Interviewer: The target is a DUF424 domain-containing protein from Candidatus Micrarchaeota: MSLYLKVHENKEGRVIAVCDGDLIGKVLTDGNAHMDLDRYRGFYVGKEVEDGEVKKELTTFSSINMVGKHAVGIALEMGLANKQDVMYIKNIPYIQIYKI

The starting nanobody, numbered sequentially like the target, is: QVQLQESGGGLVQAGGSLRLSCAASGNTSSYNFMGWYRQAPGKEREFVAGIARVGVAFYADSVKGRFTISRDNAKNTVYLQMNSLKPEDTAVYYCAVGPYASDRWNPDYLYWGQGTQVTVSS

Backbone model:
Amino acid sequence: MSLYLKVHENKEGRVIAVCDGDLIGKVLTDGNAHMDLDRYRGFYVGKEVEDGEVKKELTTFSSINMVGKHAVGIALEMGLANKQDVMYIKNIPYIQIYKI
Amino acid sequence: QVQLQESGGGLVQAGGSLRLSCAASGNTSSYNFMGWYRQAPGKEREFVAGIARVGVAFYADSVKGRFTISRDNAKNTVYLQMNSLKPEDTAVYYCAVGPYASDRWNPDYLYWGQGTQVTVSS
Repeated sequence: MSLYLKVHENKEGRVIAVCDGDLIGKVLTDGNAHMDLDRYRGFYVGKEVEDGEVKKELTTFSSINMVGKHAVGIALEMGLANKQDVMYIKNIPYIQIYKI
Repeated sequence: QVQLQESGGGLVQAGGSLRLSCAASGNTSSYNFMGWYRQAPGKEREFVAGIARVGVAFYADSVKGRFTISRDNAKNTVYLQMNSLKPEDTAVYYCAVGPYASDRWNPDYLYWGQGTQVTVSS
């Protein structure tokens, strides 16, 4: 399964964005929540990558921002987050992880 | 340490539009969530709309369909486009930011702007 990865790095921090490839371009709506992965594709679309490259980039971060079962699953597997921290929109998991 | 700079308030006729902006700087993890709250005279401060860096946006029922929230991650700026304004939308609007979208229900975990007045005349 393809993943998109983009690293946003500047003097204020390192923000990592990961999204399942099949979600790019979709607009998800669930009650009062709305996620527009077409408008915000530029946050996620840098490189199409495999799991290993995602895991490598997740070793150093200010924040991690992930959408999709595959993407979120990597963070859970690495012990960066717990299942109770995972949020959902239309049964699609998403998560924000940050370092203090 | 987060600094917020709000702009865009003012006086507008009912049915009109305004666009609020709030630029954030400082620790990038402290503004993963960016949003707007409002407080009318004699009322409690209430959530209006917010958007997280992941792209998820949330709206209060009273503004859904009329207001649109968006963010520019390169400029660390959140925007609130307010259309079809009603006199009931008159309030001081506050930009607020925090690390998590779930913090929108926990005002003590947010960093607050100074507020900008929006007045909608009939």

Designer: Every structure and binding outcome here comes from prediction, and nothing is measured.

Interviewer: The first candidate pairs V54M with G55N in the binder's CDR2. What happens?

Designer: It underperforms the starting design, our reference, in silico. V54 normally rests against target N65 and Y94, its backbone hydrogen bonding to Y44, while G55 grazes target H34, M35, D36 and Y40. The candidate cannot be placed reliably. Larger side chains may crowd this turn, but either swap could be responsible.

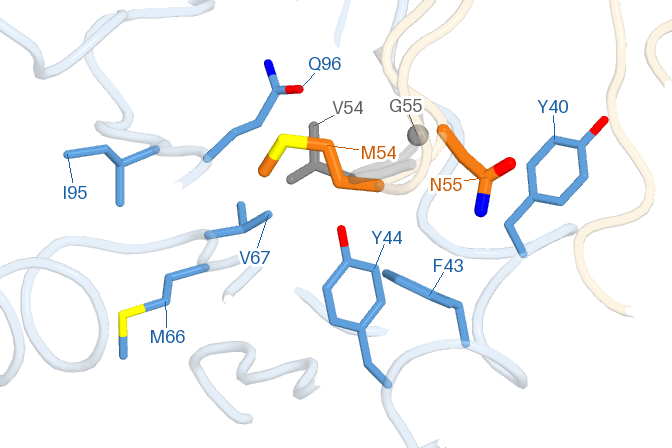
V54M and G55N near target Y40, F43 and Y44, with old side chains gray, new ones orange and target residues blue. Each close-up shows one of several predicted models, with close polar atoms joined by dashes; the text goes by what most predictions agree on, which may be fewer bonds.

Interviewer: What about G26T with Y31L, in CDR1?

Designer: The pair is predicted to be tolerated, with no gain, so the reference stays. G26 brushes target E12 and Y31 hydrogen bonds to it, whereas neither replacement keeps a lasting contact. Binder Y59 adds a backbone hydrogen bond to target N32. The bond from Y31 seems dispensable.

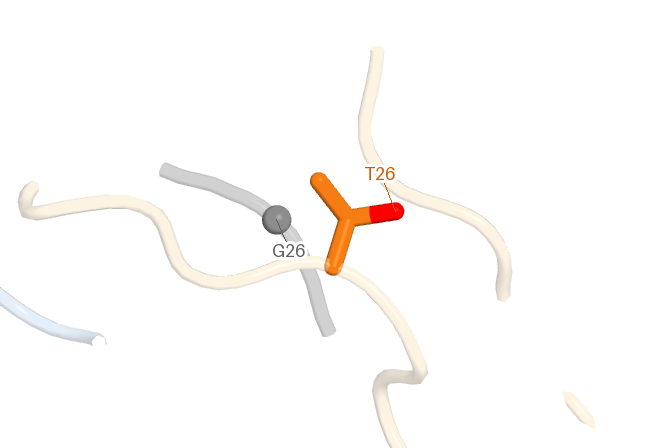
G26T, with the old binder laid onto the new pose and no target residue close enough to draw.

Interviewer: And S29T, in the same loop?

Designer: Predicted binding is essentially unchanged, and S29 stays. The serine hydrogen bonds to the backbone of target S62 and leans on Y98, while threonine lies against E12. This loop appears able to trade contacts at little cost.

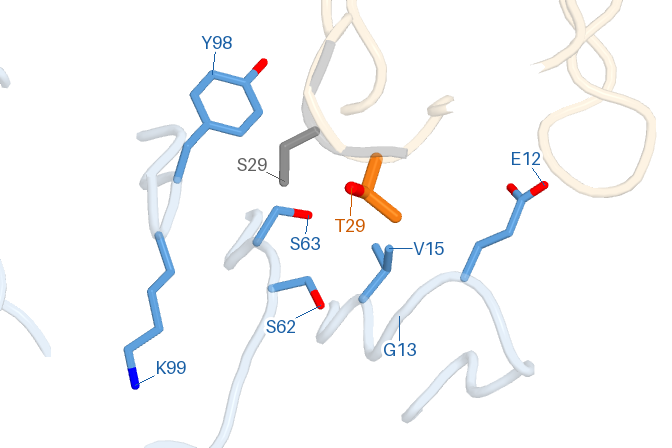
S29T among target E12, S62 and Y98.

Interviewer: How does G55E fare alone?

Designer: It is predicted to diminish binding. Glycine's light contacts give way to an uncertain binding pose. Glutamate brings bulk and a negative charge near target D36, and it allows fewer backbone angles than glycine. Any of these could matter.

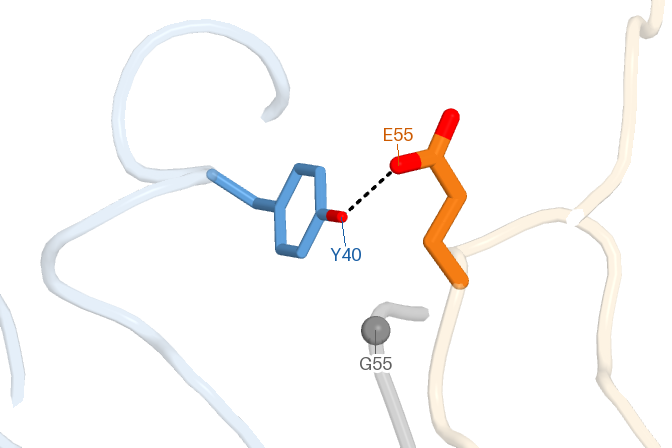
G55E beside target Y40.

Interviewer: What comes of T28H in CDR1 with A57S in CDR2?

Designer: This candidate outperforms in silico and becomes the reference. S57 keeps alanine's backbone pairing with target H34, in a strand, and its hydroxyl adds a hydrogen bond to that residue's backbone. H28 only skims target E12, where threonine sat against E12 and G13. Binder R53 also gains a salt bridge to E12, and Y59 a backbone bond to target N32. Serine's extra bond is a plausible cause, though the swaps are not separated.

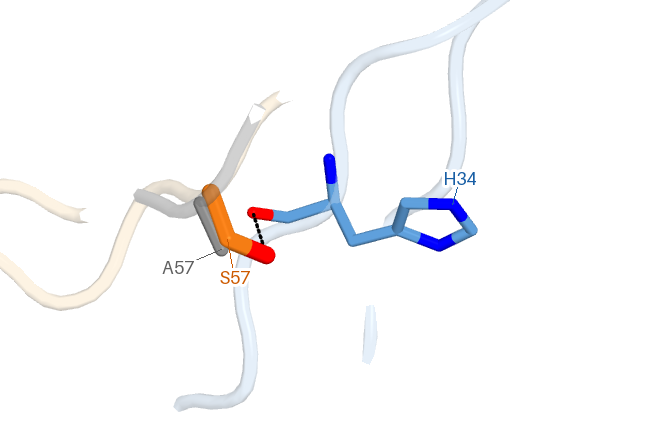
A57S beside target H34.

Interviewer: What does A101L do in CDR3?

Designer: It is neutral in silico and is not kept. Alanine hardly reaches target Q96, while leucine settles against M87. Binder R53 loses its salt bridge, so a gain and a loss may cancel.

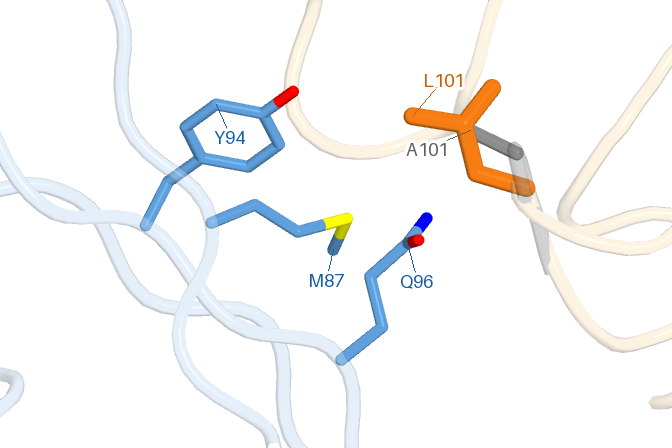
A101L near target M87, Y94 and Q96.

Interviewer: And R53M, back in CDR2?

Designer: That swap is predicted to boost binding greatly, making a new reference. Arginine pairs with target E12 and lies against F43. Methionine gives up the charge, nestles against target V15, F43 and N65, and hydrogen bonds through its backbone to Y40. Binder V54 gains a backbone bond to N65, and N73 a bond to Y40. Binder I51 loses contact with Y40, and Y59 and R71 each lose a backbone bond. I infer that this largely nonpolar patch suits a flexible hydrophobic side chain better than a charged one.

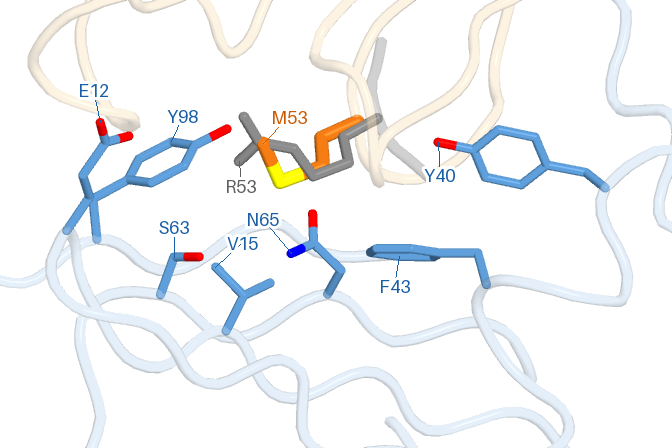
R53M among target E12, V15, Y40, F43 and N65.

Interviewer: How about a hydrophobic side chain two positions along, G55L?

Designer: It is predicted to be severely damaging. Where glycine sits lightly against the target, leucine leaves no dependable pose. Since leucine is uncharged, size or backbone shape looks a likelier problem here than charge alone.

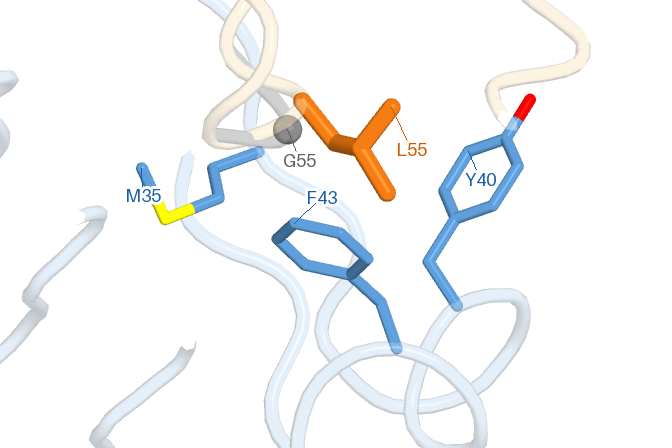
G55L near target M35, Y40 and F43.

Interviewer: What happens with S57T plus Y100F in CDR3?

Designer: Together they underperform badly in silico. In the reference, S57 bonds to target H34 and Y100 rests on target Y98, but this candidate's placement is too uncertain to read contacts. Threonine's extra methyl might disturb the strand pairing, although phenylalanine's missing hydroxyl cannot be ruled out.

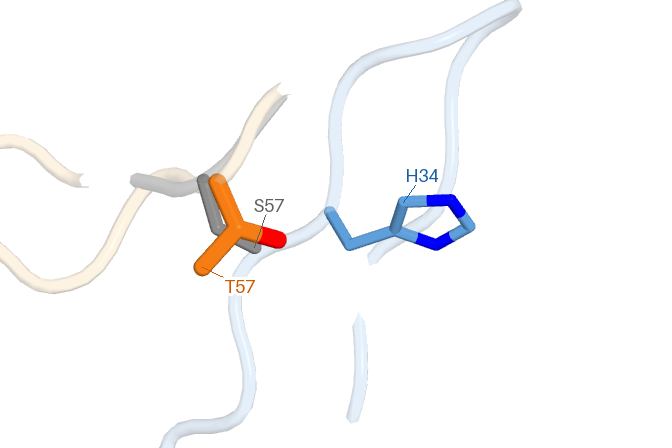
S57T beside target H34.

Interviewer: And G26N with V56N?

Designer: Predicted binding is sharply diminished, again without a trustworthy pose. G26 only grazes target E12, but V56 fits against target M35 and Y94. I suspect the polar amide suits that hydrophobic spot poorly, especially as position 26 accepts threonine in an earlier pair. Neither swap is tested alone, however.

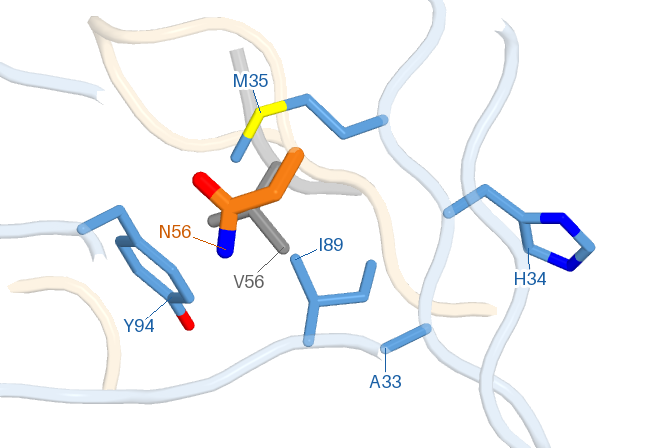
V56N near target M35 and Y94, with the variant laid onto the earlier design's pose.

Interviewer: What does S57N do by itself?

Designer: It is predicted to be highly damaging. The backbone pairing with target H34 survives, but the side-chain bond disappears. Binder R71 also loses contact with target Y40, while P99 gains one with Y98. Asparagine can form hydrogen bonds, yet apparently lacks the right size and geometry to replace serine.

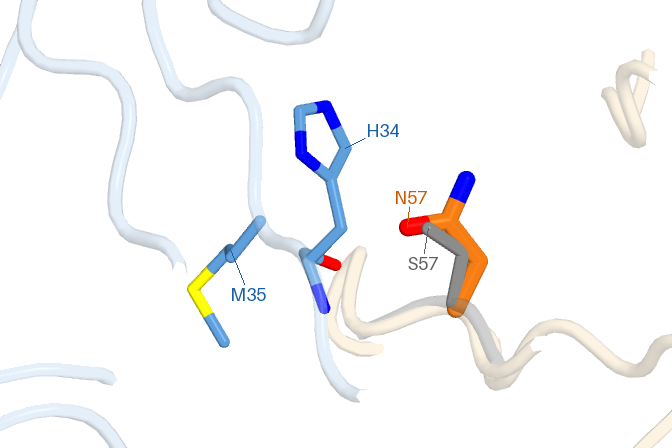
S57N beside target H34 and M35.

Interviewer: How does Y100D turn out?

Designer: It is predicted to be advantageous, and the reference now carries it. Tyrosine lies against target Y98, whereas aspartate scarcely meets it, and binder Y59 regains its backbone bond to target N32. Dropping the ring may let the binder settle better elsewhere, but the contacts do not clearly explain the gain.

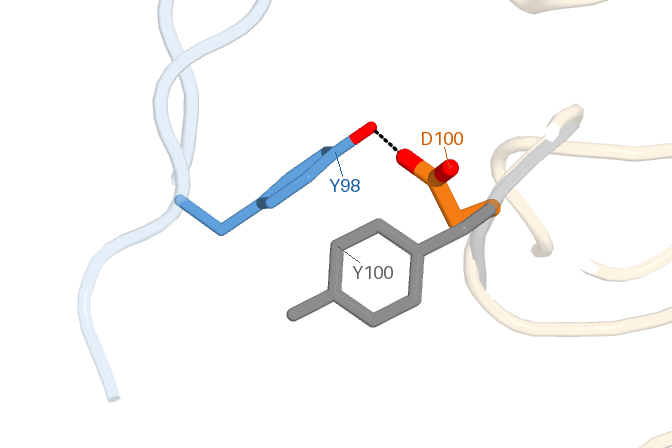
Y100D near target Y98.

Interviewer: What about F58I, in CDR2?

Designer: The swap is predicted to be tolerated without benefit, so F58 remains. Both side chains cover target A33, suggesting that an aromatic ring is optional. Binder H28 gains a hydrogen bond to target E12 and S29 a contact with N10, to no net effect.

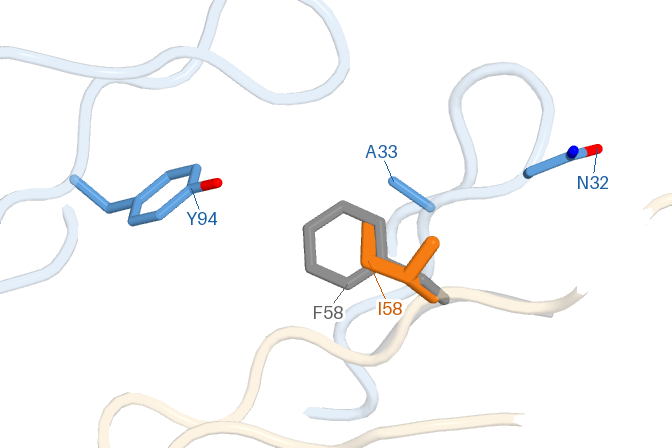
F58I near target N32, A33 and Y94.

Interviewer: And G55D combined with P99I in CDR3?

Designer: In silico, it underperforms by a wide margin. G55 and P99 touch the target only lightly, P99 at Y98, yet replacing them leaves the pose unresolved. That fits the other swaps at 55, though losing proline's rigidity could contribute.

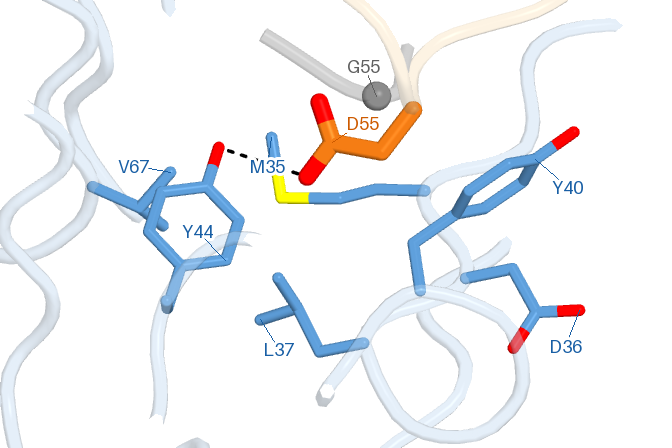
G55D near target M35, D36 and Y40.

Interviewer: What is the outcome for S57I?

Designer: It is predicted to diminish binding steeply. Isoleucine keeps the backbone pairing and presses against target H34, but has no hydroxyl to offer. Binder Y59 and D61 lose their bonds to target N32. New contacts from binder H28 and M53 to target V15, and from Y31 to E12, do not compensate. The bulk seems to loosen the neighboring stretch of strand pairing.

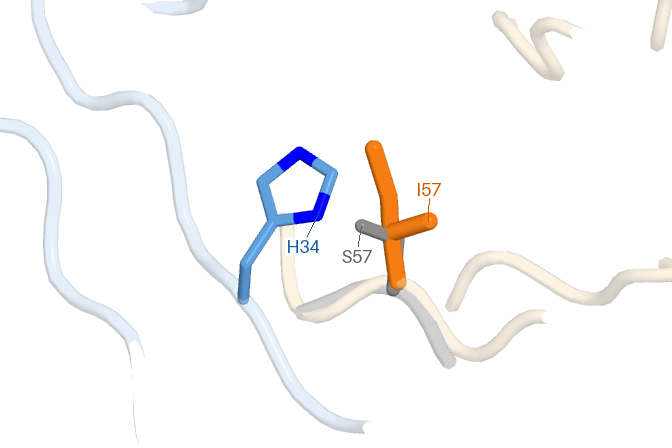
S57I beside target H34.

Interviewer: And A52M, in CDR2?

Designer: Predicted binding holds about level, and A52 stays. Methionine, like alanine, merely brushes target Y40 and Q96, while binder S29 picks up a contact with N10. The longer side chain apparently finds little to grip.

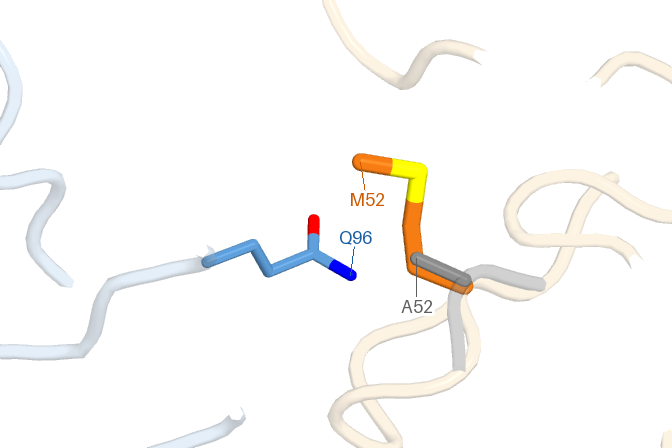
A52M near target Q96.

Interviewer: Which design comes out best overall?

Designer: The one carrying T28H, R53M, A57S and Y100D, which far outperforms the start in silico and has a confidently predicted interface: QVQLQESGGGLVQAGGSLRLSCAASGNHSSYNFMGWYRQAPGKEREFVAGIAMVGVSFYADSVKGRFTISRDNAKNTVYLQMNSLKPEDTAVYYCAVGPDASDRWNPDYLYWGQGTQVTVSS

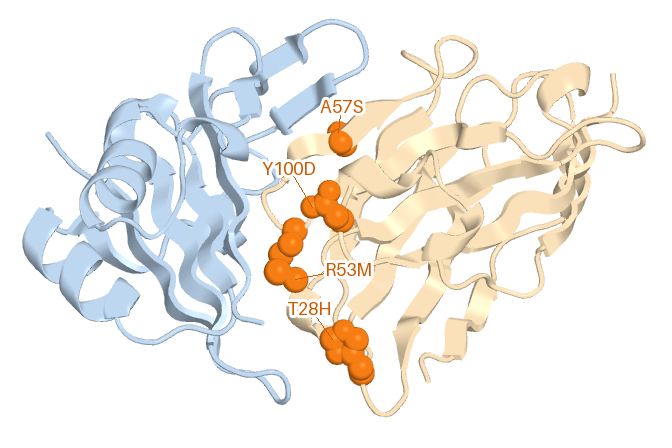
The final complex, with the target pale blue, the binder pale orange and side chains that differ from the start as orange spheres.

Interviewer: What does this target want from a binder?

Designer: The predictions favor an interface built around CDR2. They prefer methionine over arginine at 53, against target F43, and retain the valines at 54 and 56, beside target N65, M35 and Y94. Position 55 does best as glycine. Position 57 favors a small serine, whose backbone and hydroxyl both bond to target H34, and 58 accepts either phenylalanine or isoleucine over A33.

Around that core, binder Y59, D61 and K64 hydrogen bond to target N32, R71 and N73 meet Y40, and the binder's own N32 bonds to target Q96 and Y98. The CDR1 swaps at 29 and 31 make little difference, and aspartate is favored over tyrosine at 100.

The predictions argue against adding a side chain at 55, enlarging 57 and, less certainly, making 56 polar. They also caution against judging by contacts alone, since giving up a salt bridge or an aromatic contact can improve predicted binding.